# Designing a nanobody against a Halobacteriales acetyltransferase

The binder covers a patch of helices, strands and loops on a GCN5-like N-acetyltransferase from Halobacteriales. This surface mixes aromatic and small hydrophobic side chains with charged ones, especially arginines.

Target sequence: MIREAREGESEAVMRVLEGALLESDPDAVRGAIDRGDVLVAREAGHVRGALVLDGNRVAAVAVARRHRAKGLGSALIERAGERGVLIADFRPAVRPFYESLGFEIECEETRSDGTERRYRGRLGGQDS

Starting nanobody: EVQLVESGGGLVQPGGSLRLSCAASGSSISDGIMAWYRQAPGKGRELVAGISQTDKPVYADSVKGRFTISRDNAKNTLYLQMNSLRPEDTAVYYCAFTPEVLSPDSDPDYWGQGTLVTVSS

A model of the two together, with the target as the first chain:
Amino acid sequence: MIREAREGESEAVMRVLEGALLESDPDAVRGAIDRGDVLVAREAGHVRGALVLDGNRVAAVAVARRHRAKGLGSALIERAGERGVLIADFRPAVRPFYESLGFEIECEETRSDGTERRYRGRLGGQDS
Amino acid sequence: EVQLVESGGGLVQPGGSLRLSCAASGSSISDGIMAWYRQAPGKGRELVAGISQTDKPVYADSVKGRFTISRDNAKNTLYLQMNSLRPEDTAVYYCAFTPEVLSPDSDPDYWGQGTLVTVSS
């Protein structure tokens, strides 16, 4: 079940984010929940995944380790995309995931020594 | 517990073809993102081709039209058909598996040991 996070779910959201090694500010997460910028994936009464928006940008998406490979990450992104245009800045490892969901690559950034690449992808807008 | 084993690399002349295989164990490859990366001498590791849980492929611009990624979920095996090979395709090719997206900053969870492809006269 994918829905906006509710007041009182901030600790569960933080736990999922921390389990994915994402640094998170608790006050920022609470503020995002209050703005409706956090989505949760729930199963059996537990938060199993979370997505945090910063405006139209996907700031974080994480799924609890034991519940990976169930498509929760894609479900979170798809639900967020129902709200409008999404932007994601991502590493190459997850490019197939974002492109399979319809993100179009707008640009690629590589350090001058070729050691780190990122893509900016956009989901939504007018199809031809 | 997840293991990825590549095979099929070797020496080939420009214009030739190779088919790489990656046998996976310990997890079903249908549950995540499978991809081929390569690393040429003195360069960073780069994505060559990837395939999502829905079998939608993506390719680096440098290989589009020449390489084809596919997988056989029954055999739990990923393939890369490489045609019209060029000297700049020379690299160690790695199989990689990402069972679920952890964040936009995620790297693959599992890697193979790599298989060398050399394209030269």
């Amino acid at each position: 079940m994918i829905r906006e996070a509710r007041e009182g779910e901030s600790e569960a959201v933080m736990r999922v984010l921390e389990g994915a090694l994402l640094e998170s500010d608790p006050d920022a997460v609470r503020g995002a929940i209050d703005r409706g910028d956090v989505l949760v994936a729930r199963e059996a009464g537990h938060v199993r995944g979370a997505l945090v928006l910063d405006g139209n940008r996907v700031a974080a998406v994480a799924v609890a380790r034991r519940h990976r490979a169930k498509g929760l990450g894609s479900a979170l992104i798809e639900r967020a995309g129902e709200r409008g245009v999404l932007i994601a800045d991502f590493r190459p490892a997850v490019r197939p995931f974002y492109e399979s969901l319809g993100f179009e690559i707008e640009c690629e950034e590589t350090r001058s020594d070729g050691t780190e690449r990122r893509y900016r992808g956009r989901l939504g807008g007018q199809d031809s | 517990e997840v293991q990825l084993v590549e095979s099929g690399g070797g020496l080939v002349q420009p214009g030739g073809s190779l088919r790489l295989s990656c046998a996976a164990s310990g997890s079903s490859i249908s549950d995540g993102i499978m991809a081929w990366y390569r690393q040429a001498p003195g360069k960073g590791r780069e994505l060559v081709a990837g395939i999502s849980q829905t079998d939608k492929p993506v390719y680096a611009d440098s290989v589009k039209g020449r390489f084809t990624i596919s997988r056989d979920n029954a055999k739990n095996t990923l393939y890369l058909q490489m045609n019209s090979l060029r000297p700049e395709d020379t690299a160690v090719y790695y199989c990689a598996f990402t069972p679920e997206v952890l964040s936009p900053d995620s790297d693959p969870d599992y890697w193979g040991q790599g298989t060398l492809v050399t394209v030269s006269s």

All structures and binding outcomes here come from computation rather than measurement. Residues are numbered sequentially along each chain, not by an antibody convention. Each variant is made from and compared with the incumbent, the best design so far. The starting nanobody has no reliable placement on the target.

## Variant 1

Lys56→Tyr is predicted to improve binding greatly. The nanobody now takes a defined position, with Tyr56 in CDR2 lying against the target's helical Glu99 and Ser100. A broad ring probably covers this surface better than flexible lysine. Tyr56 is carried forward.

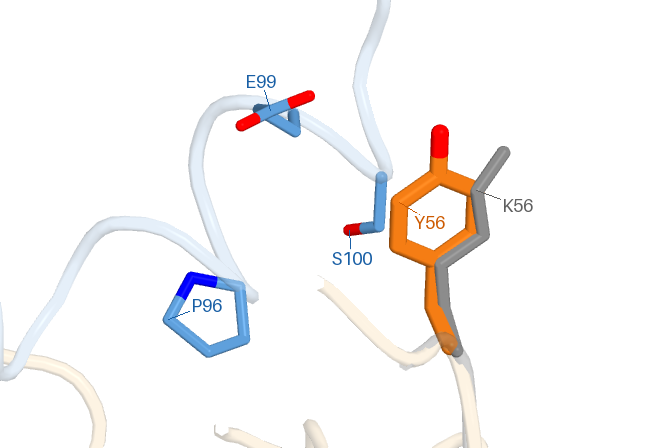
Lys56→Tyr near target Pro96, Glu99 and Ser100, with the old binder overlaid on the new pose (old side chain gray, new orange, target residues blue). In every panel, a dashed line is a polar contact in that particular model; some don't hold up in repeat predictions, and the text doesn't count them.

## Variant 2

Tyr56→Lys/Ser103→Val is far inferior by the score. In the incumbent, Ser103 in CDR3 touches target Leu22 and hydrogen-bonds, backbone to backbone, with target Val61. The variant cannot be placed reliably. Restoring Lys56 could explain that alone, so valine's effect is unresolved.

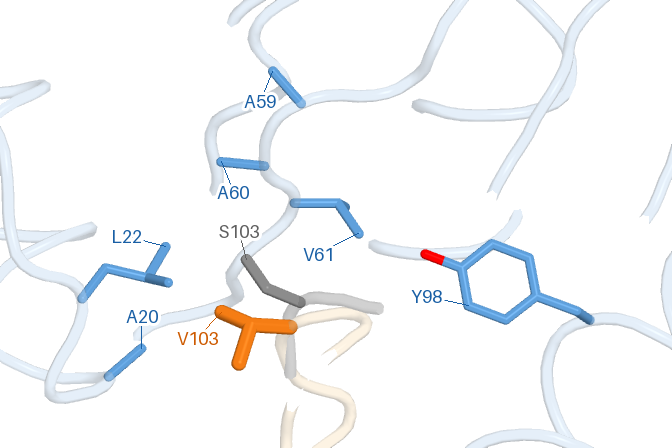
Ser103→Val beside target Leu22, Ala60 and Val61.

## Variant 3

Ile33→Leu/Ser52→Leu/Asp107→Asn underperforms badly in silico. Binder position 33, in CDR1, keeps target Pro96 but loses Val94, while Leu52 reaches target Phe97 as well as Pro96. Neutral Asn107 still touches target Arg91 but gives up the salt bridge. The losses plausibly outweigh the added packing, though no single change is isolated.

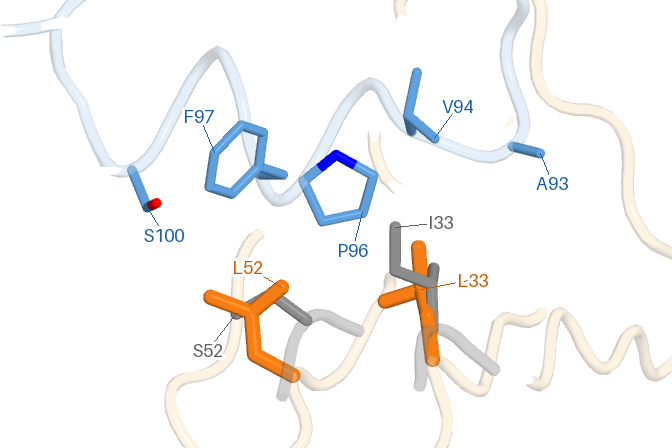
Ile33→Leu/Ser52→Leu around target Val94, Pro96 and Phe97.

## Variant 4

Val101→Phe/Leu102→Tyr is predicted to stabilize the complex. In CDR3, Phe101 meets target Phe97 as valine does. Whereas Leu102 touches target Ala20, Tyr102 settles among target Val61, Val63, Arg68, Gly73 and Phe97, and its backbone hydrogen-bonds to target Tyr98. Filling this largely nonpolar site may outweigh the loss of binder Ser103's backbone bond. Both changes join the incumbent and share the credit.

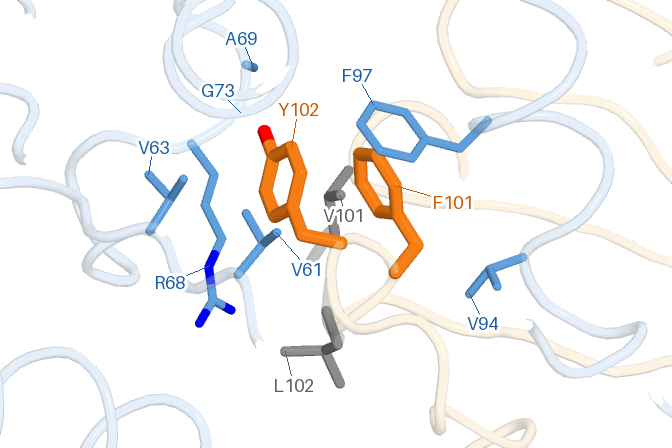
Val101→Phe/Leu102→Tyr with target Val61, Val63, Arg68, Gly73 and Phe97.

## Variant 5

Tyr56→Lys/Tyr102→Leu is predicted to impair binding severely. Lys56 retains target Ser100 but loses Glu99. Leu102 merely grazes target Val61, surrendering tyrosine's packing and backbone bond. Both rings appear useful, although their contributions cannot be separated here.

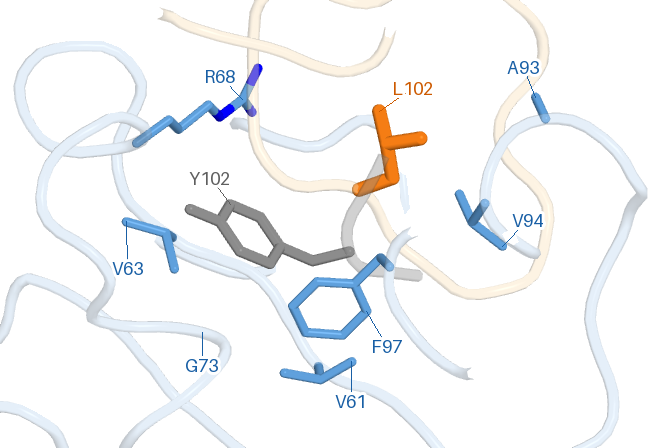
Tyr102→Leu among target Val61, Val63, Arg68 and Phe97.

## Variant 6

With Tyr56→Lys/Pro104→Thr, the design is far inferior by the score. The incumbent's Pro104 rests against target Phe90 and Tyr98 and shares a backbone hydrogen bond with target Arg91. The variant has no dependable pose, which losing Tyr56, Pro104 or both could explain.

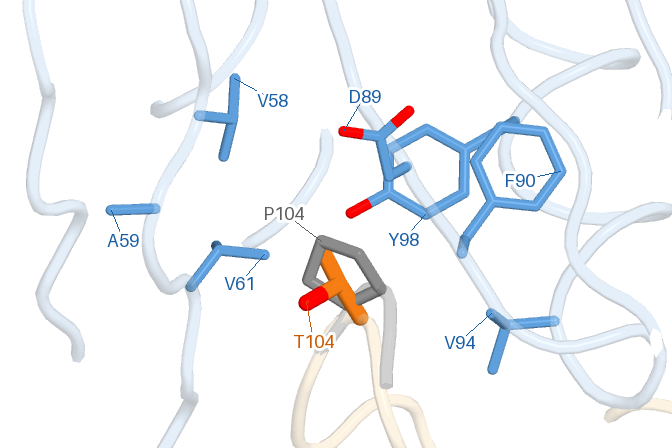
Pro104→Thr near target Val58, Phe90 and Tyr98.

## Variant 7

Ile33→Val/Tyr102→Arg/Pro104→Thr is predicted to destabilize the complex greatly. The shorter Val33 loses target Val94, Arg102 only brushes target Ala20 and Val61, and Thr104 keeps its backbone bond but loses target Phe90. Packing thins at every changed position, and arginine probably suits a nonpolar site bordered by target Arg68 poorly.

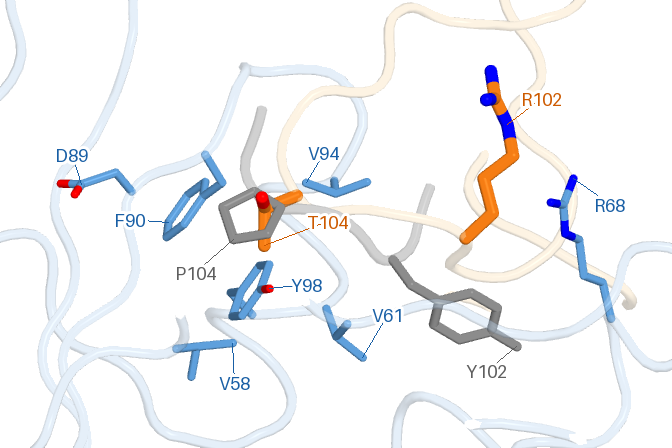
Tyr102→Arg/Pro104→Thr with target Val61, Arg68, Phe90 and Tyr98.

## Variant 8

Phe101→Val/Tyr102→Leu/Pro104→Ser underperforms in silico. Val101 loses target Phe97, and Leu102 retains only target Val63 and Phe97. Ser104 gains a hydrogen bond to the backbone of target Asp89 but no longer reaches target Tyr98. The new bond apparently cannot repay the lost packing.

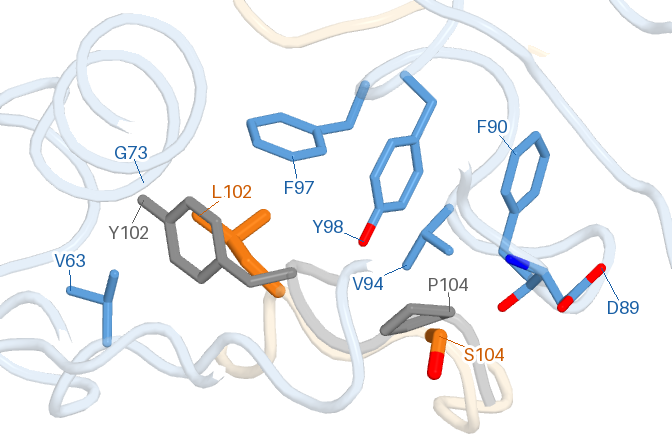
Tyr102→Leu/Pro104→Ser near target Val63, Asp89, Phe90 and Phe97.

## Variant 9

Ser52→Ile/Tyr102→Phe is predicted to impair binding sharply. Ile52 adds target Ser100 to its Pro96 contact, but Phe102 keeps only target Phe97, which binder Phe101 loses. Tyrosine's hydroxyl may help seat the ring, although the lost hydrogen bond comes from its backbone. Bulk at binder position 52 could also be responsible.

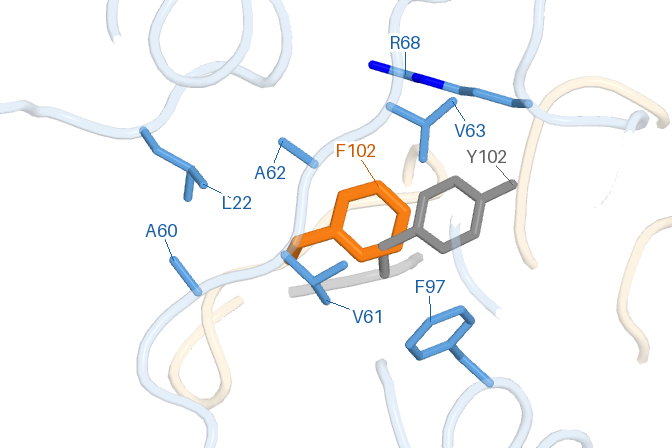
Tyr102→Phe beside target Val61, Val63, Arg68 and Phe97.

## Variant 10

Tyr56→Glu/Pro104→Tyr heavily underperforms the incumbent in silico. No reliable pose remains, so there are no new contacts to explain it. Glu56 might repel target Glu99, and Tyr104 might crowd the space proline occupies against target Phe90 and Tyr98.

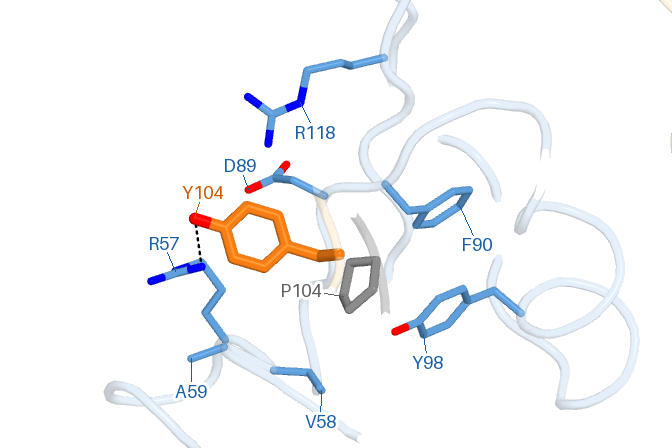
Pro104→Tyr with target Val58, Asp89, Phe90 and Tyr98.

## Variant 11

Gln53→Glu/Asp105→Asn/Ser106→Arg outperforms the incumbent in silico. Glu53 grazes target Phe97, where glutamine has no lasting contact. Asn105 trades a salt bridge with target Arg118 for a hydrogen bond. Unlike the lightly touching serine, Arg106 lies against target Val94 and hydrogen-bonds to the backbones of target Ala20 and Leu21, a natural role for a long donor. Binder Ser103 also regains its backbone bond with target Val61 and adds a side-chain bond. All three changes are carried forward, with the credit shared.

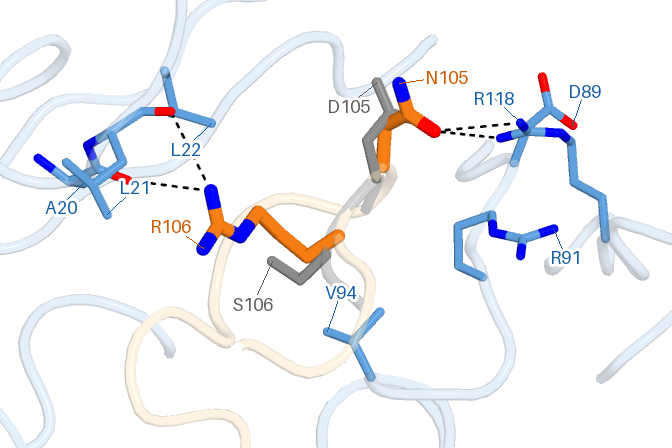
Asp105→Asn/Ser106→Arg near target Ala20, Leu21, Val94 and Arg118.

## Variant 12

Arg106→Asp is predicted to destabilize the complex greatly. Aspartate only skims target Arg91, Ala93 and Val94, and the bonds to target Ala20 and Leu21 vanish. Binder Glu100 also loses its salt bridge with target Arg68. The likely cause is that a short carboxylate can neither reach nor donate to those backbone carbonyls.

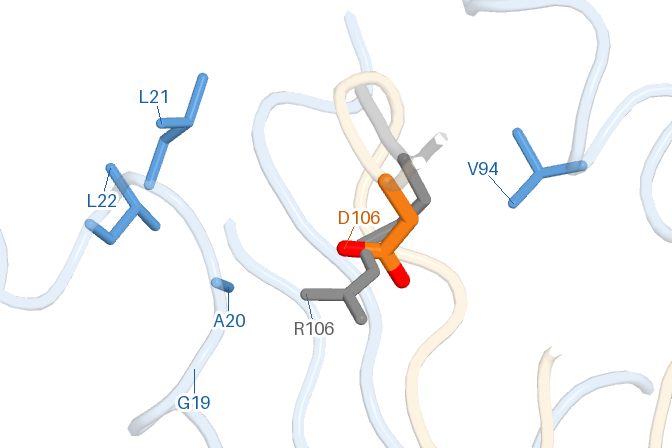
Arg106→Asp beside target Ala20, Leu21 and Val94.

## Variant 13

Ser52→Tyr/Tyr56→Thr/Ser103→His is far inferior by the score. Tyr52 exchanges target Pro96 for Phe97, Thr56 makes no lasting contact, and His103 keeps target Leu22 but loses Val61. The nanobody shifts, and its Ile33 leaves target Val94, Pro96 and Phe97. Crowding where the serines sat may compound the loss of Tyr56.

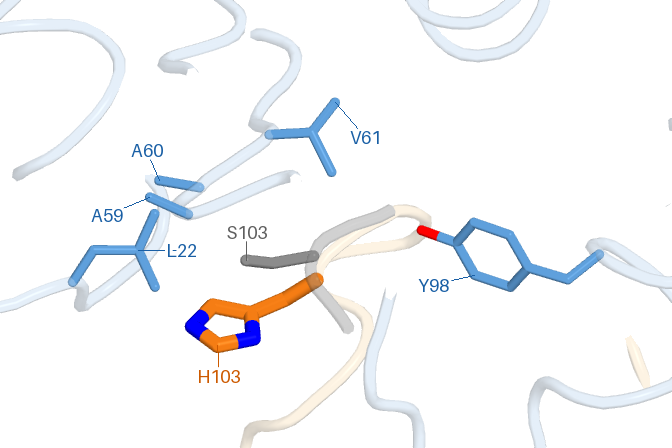
Ser103→His near target Leu22, Ala60 and Val61.

## Variant 14

Ser103→Trp is predicted to impair binding. Tryptophan finds target Leu17 and Ala60 but abandons serine's packing and its hydrogen bonding to target Val61. Binder Arg106 also loses its bond to target Ala20. A small residue seems to let CDR3 lie close against the target strand.

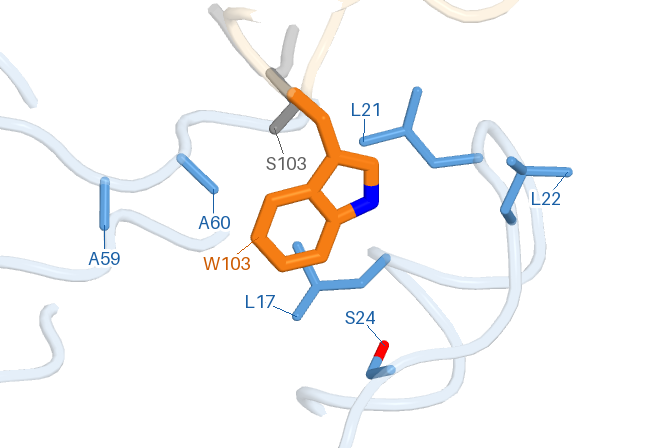
Ser103→Trp near target Leu17, Leu22 and Ala60, with the old binder overlaid on the new pose.

## Variant 15

Pro104→Glu underperforms severely in silico. Glutamate keeps target Phe90, Tyr98 and the backbone bond with Arg91, but exchanges target Val58 for Asp89. Binder Tyr102 and Ser103 both lose hydrogen bonding. Repulsion from Asp89 and the loss of proline's rigidity may together unsettle the loop.

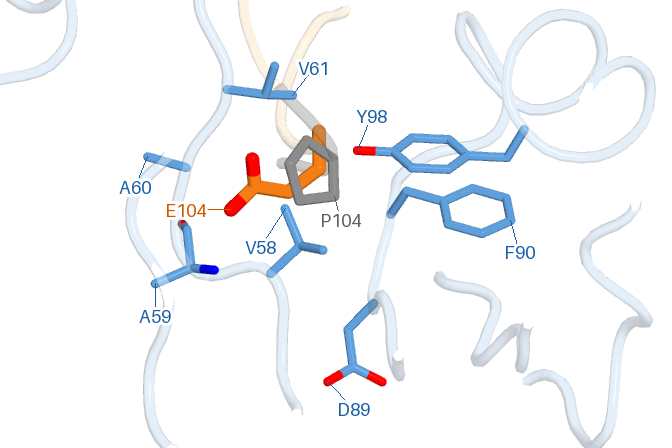
Pro104→Glu among target Val58, Asp89, Phe90 and Tyr98.

## What this target wants

Variant 11 is the best overall, far superior to the start by the score, with a confidently predicted interface. It carries Gln53→Glu/Lys56→Tyr/Val101→Phe/Leu102→Tyr/Asp105→Asn/Ser106→Arg.

Final sequence: EVQLVESGGGLVQPGGSLRLSCAASGSSISDGIMAWYRQAPGKGRELVAGISETDYPVYADSVKGRFTISRDNAKNTLYLQMNSLRPEDTAVYYCAFTPEFYSPNRDPDYWGQGTLVTVSS

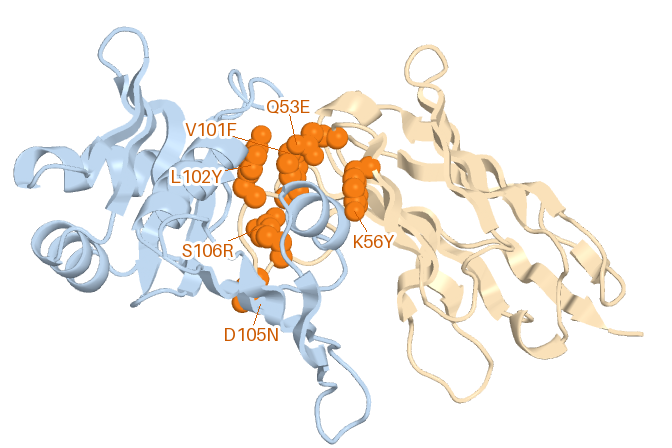
The final complex, with the target pale blue, the binder pale orange and side chains that differ from the start as orange spheres.

The predictions favor a tyrosine at binder position 56, covering target Glu99 and Ser100, together with a closely fitted CDR3. In that loop, they favor tyrosine at 102 for the site around target Val61, Val63 and Phe97, a small hydrogen-bonding serine at 103, a rigid proline at 104, and a long donor, arginine, at 106. Binder Ile33, Ser52, Phe101 and Asp107 also look worth keeping, though they change only in combination with others.

The predictions disfavor lysine at binder position 56, bulk at 103, and acidic side chains at 104 or 106. Every variant replacing Tyr102 also fares worse, though always alongside other changes. Avoid gaining a new contact at the cost of the aromatic packing and backbone hydrogen bonds already in place.